Target, the light-independent protochlorophyllide reductase subunit B-like C-terminal domain-containing protein from Pseudomonadota: MPEKQLETAGAEAGDTATLDAPTDAPTWTPDAEQELKKIPFFVRGKVKRNTERFAQARGDREITVETLYDAKAHYSA

Starting binder, a 74-residue minibinder: MEEEEKKKKMTKEELRERLEFARGLLLPEEIEEILEGLEEGIKEWVKEYGLGEDAREIYEEWKEKFEEKARKKQ

The target site joins a hydrophobic loop, I39 to V43, with helices bearing K46, R49, N50, K72 and Y75. All structures here are computer models, and their effects on binding are predicted rather than measured.

## Mutant 1

The substitutions are E to R at position 33 and I to E at position 34, in the binder's second helix. E33 forms a salt bridge with target K46, while I34 lies against target V43 and K46. The predicted result is a loss of binding relative to the running best, the starting design. R33 finds no steady partner; E34 pairs with K46 but leaves V43. The new charge pair apparently cannot replace what is lost.

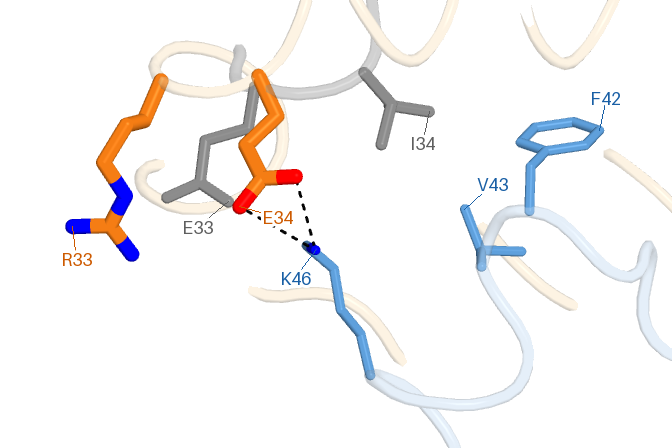
I34E and E33R beside target F42, V43 and K46, with old side chains gray, new ones orange and target residues blue. Throughout, dashed lines are the polar contacts of just the one model drawn; the text counts only contacts that most of the models share.

## Mutant 2

E to R at position 33 now comes alone, replacing a partner of target K46. Judged against the running best, the modelled hold is neither firmer nor looser. R33 again makes no lasting contact, so the bridge seems dispensable, which implicates position 34 in the previous loss.

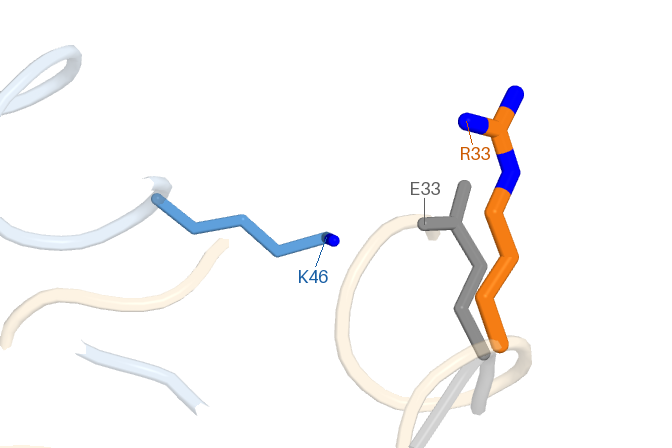
E33R beside target K46.

## Mutant 3

I to S at position 34 accompanies Y to W at position 49. I34 touches target V43 and K46; binder Y49 has no steady target contact. On this prediction, the pair would make binding much weaker. S34 scarcely reaches either residue, and W49 stays unengaged. Lost hydrophobic packing is the likely cause, though neither substitution is isolated.

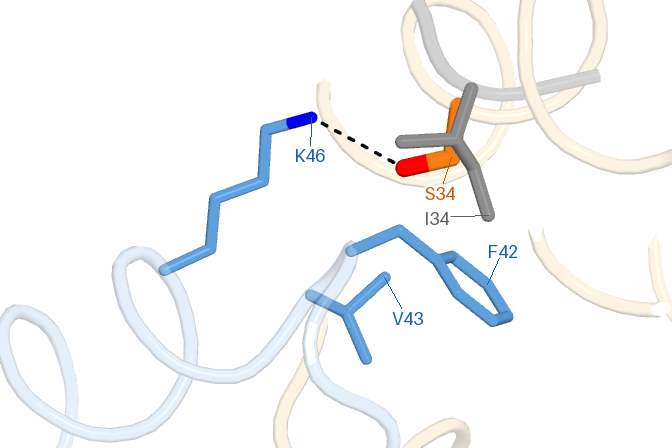
I34S beside target F42, V43 and K46.

## Mutant 4

This mutant combines G to D at position 24 with E to D at position 30. G24 hydrogen-bonds through its backbone to target S76; E30 rests on target K46, bridges to R49 and hydrogen-bonds to N50. The predicted binding verdict is steady. D24 contacts S76 and pairs with K72, while D30 keeps all three interactions, suggesting that a shorter acid suffices.

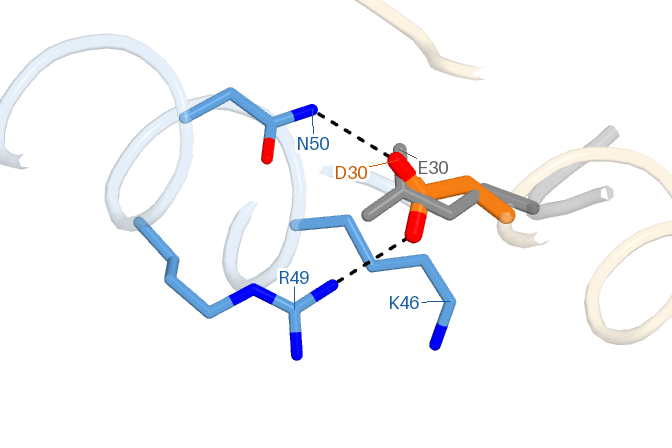
E30D beside target K46, R49 and N50.

## Mutant 5

G to D at position 24, next to target S76, is joined by L to A at position 25. L25 nestles among target V47, A71, K72 and Y75, its backbone bonded to N50. Computed binding is at parity with the running best. A25 loses A71 and Y75 but keeps the backbone bond, and D24 again pairs with K72, possibly compensating.

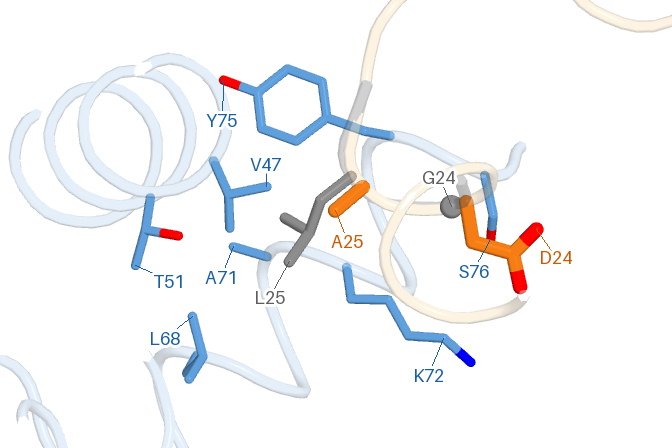
L25A and G24D beside target V47, A71, K72, Y75 and S76.

## Mutant 6

E to F at position 30 comes with E to D at position 44. E30 engages target K46, R49 and N50; binder E44, in the third helix, leans on target F41. The predicted hold is far looser than the running best's. F30 merely grazes target R53, and D44 hardly reaches F41. A phenyl ring cannot replace the acid's polar bonds, but either substitution could be responsible.

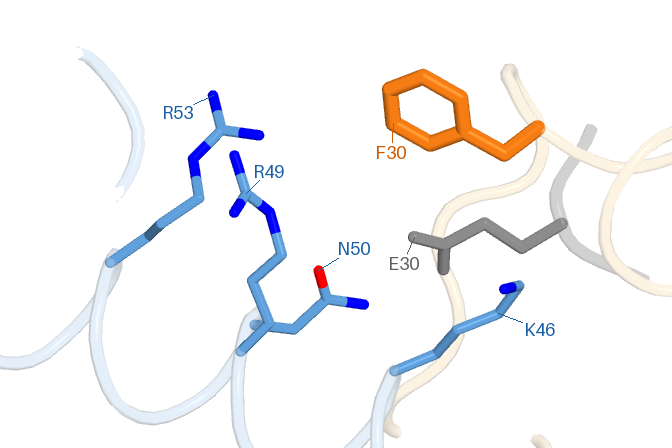
E30F beside target K46, R49, N50 and R53.

## Mutant 7

E to I at position 48 replaces a residue that only brushes target F41. On this prediction, binding would be weaker. I48 does settle against F41, so the contacts do not explain the loss.

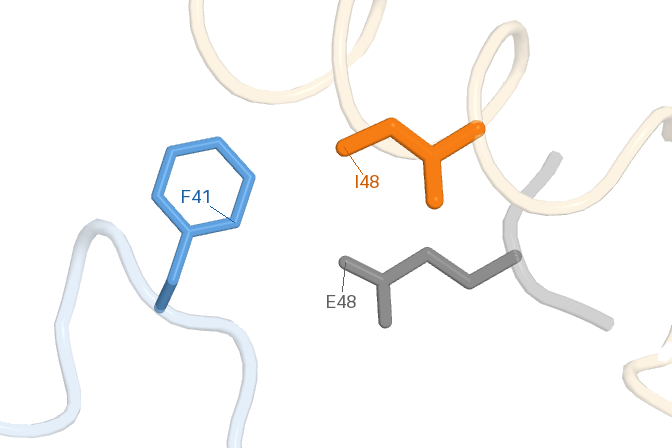
E48I beside target F41.

## Mutant 8

E to A at position 33 truncates the side chain paired with target K46. The computed verdict on binding is steady. A33 has no persistent target contact. As with arginine, the bridge seems expendable, perhaps because water competes for exposed charges.

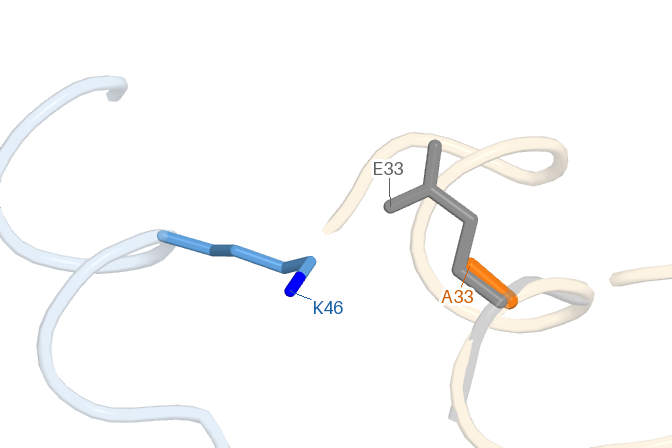
E33A beside target K46.

## Mutant 9

L to I at position 25 reshapes the side chain among target V47, A71, K72 and Y75. The predicted result is parity with the running best. I25 retains those contacts and the backbone bond to target N50, suggesting a pocket tolerant of different aliphatic shapes.

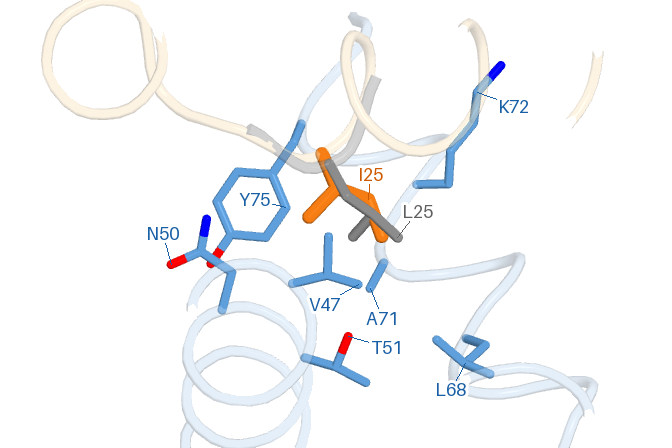
L25I beside target V47, N50, A71, K72 and Y75.

## Mutant 10

F to N at position 21, in the first helix, removes a ring lying against target I39, L68, Y69 and K72. Judged against the running best, the modelled hold is firmer, and this mutant takes its place. N21 trades that packing for a hydrogen bond to K72. The small amide may suit the lysine's surroundings better than a bulky ring, although the contacts alone would not suggest a gain.

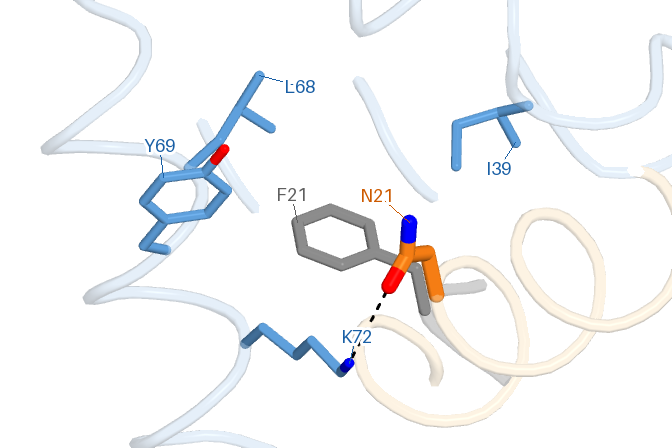
F21N beside target I39, L68, Y69 and K72.

## Mutant 11

With N21 retained, E to R at position 44 joins R to E at position 56. E44 touches target F41; R56, in the binder's fourth helix, has no steady target contact. On this prediction, binding would be stronger, and both substitutions enter the running best. R44 still lies on F41, and E56 remains unengaged. Arginine can interact favorably with aromatic rings, but the unchanged contacts leave the cause open, and neither substitution earns separate credit.

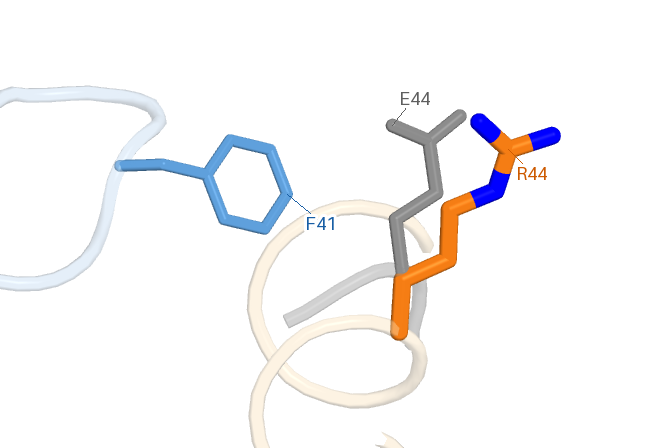
E44R beside target F41.

## Mutant 12

G to N at position 24 adds a side chain where the backbone bonds to target S76. The predicted binding verdict is steady. N24 rests against target K72 and S76, so there seems to be room here but little to gain.

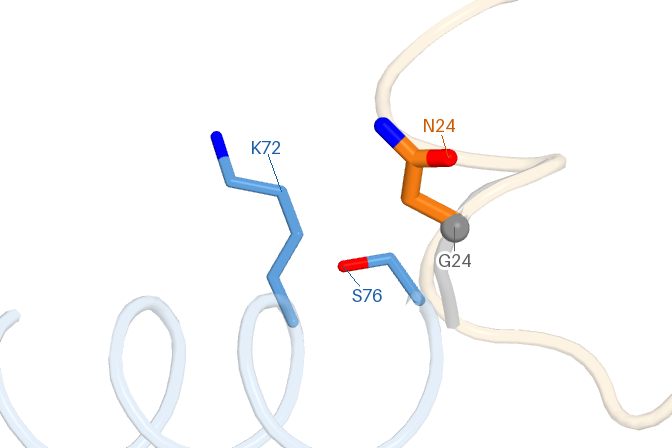
G24N beside target K72 and S76.

## Mutant 13

L to E at position 19 accompanies I to Q at position 34. L19 skims target P40; I34 covers target V43 and K46. The predicted result is a large loss relative to the running best. The mutant has no reliable modelled placement, so its contacts are unknown. The loss fits a need for hydrophobicity at 34, though E19 may contribute.

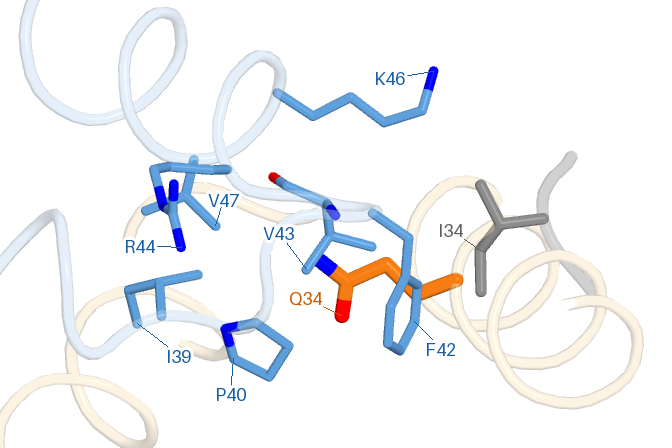
I34Q, laid onto the earlier design's pose, beside target F42, V43 and K46.

## Mutant 14

I to V at position 42 comes with W to Y at position 45. Binder I42 touches target F42, and W45 lies over target P40 and F41. Against the running best, the computed hold is far looser. Both new residues keep these partners, and Y45 adds a hydrogen bond to the backbone of target K38. Smaller side chains may cover the loop less well.

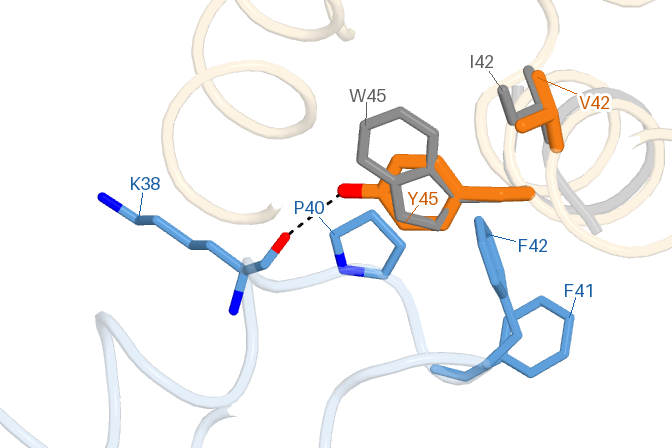
W45Y and I42V beside target K38, P40, F41 and F42.

## Mutant 15

W to Y at position 45, over target P40 and F41, is now paired with G to N at position 24, by target S76. On this prediction, binding would be weaker. Y45 repeats its contacts, and N24 touches target K72 and S76. Since N24 alone is neutral, the tyrosine is implicated: tryptophan's broader ring probably matters more than an added hydrogen bond.

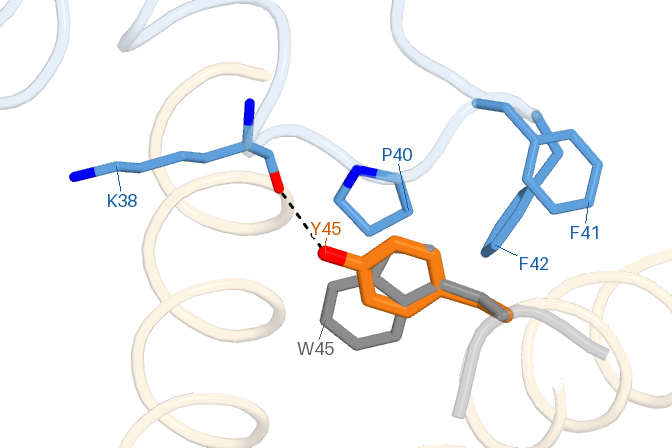
W45Y beside target K38, P40, F41 and F42.

## Mutant 16

N to F at position 21 restores the starting residue in place of the amide bonded to target K72. The predicted binding verdict is much worsened. F21 regains target I39, L68, Y69 and K72 but lacks the hydrogen bond. The preference for asparagine thus holds in both directions, despite the ring's wider contact.

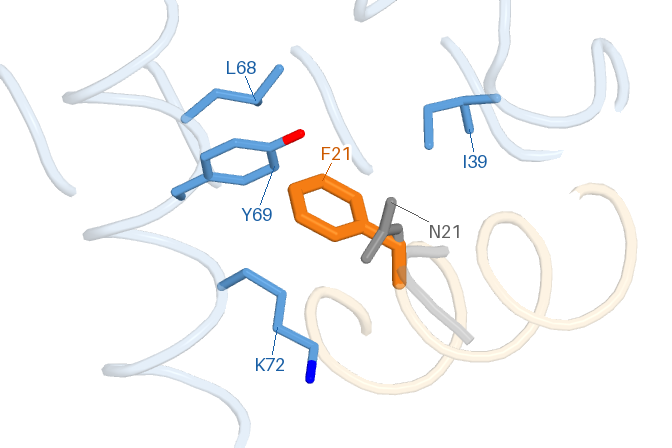
N21F beside target I39, L68, Y69 and K72.

## What the target wants

The best design overall is mutant 11, carrying F to N at position 21, E to R at position 44 and R to E at position 56. It is predicted to bind far better than the start, with a confidently modelled interface.

Final binder: MEEEEKKKKMTKEELRERLENARGLLLPEEIEEILEGLEEGIKRWVKEYGLGEDAEEIYEEWKEKFEEKARKKQ

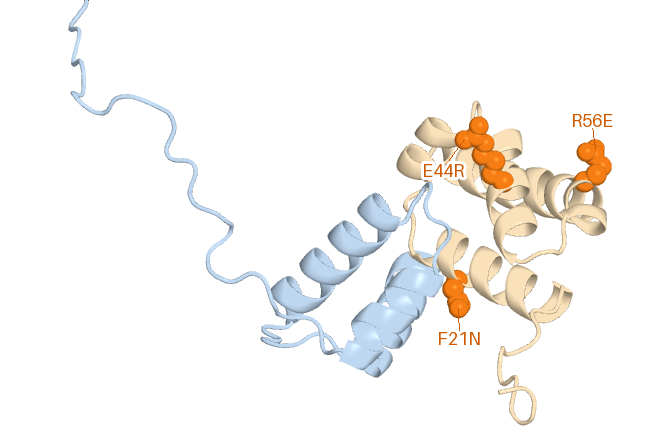
The final complex, with the target pale blue, the binder pale orange and side chains differing from the start as orange spheres.

The predictions favor hydrophobic cover for the target's loop: binder I34 on V43, W45 on P40 and F41, and L38 and I42 on F42. Toward the target's helices, they favor asparagine at binder position 21 for K72, an aliphatic residue at 25 near V47, and probably an acid at 30 for R49 and N50. Binder R44 and E56 are favored as a pair, while positions 24 and 33 are permissive.

They disfavor phenylalanine at binder position 21, isoleucine at 48 and, on evidence from paired substitutions, polar residues at 34, phenylalanine at 30 and tyrosine at 45. An added contact is not in itself a reason to expect tighter binding.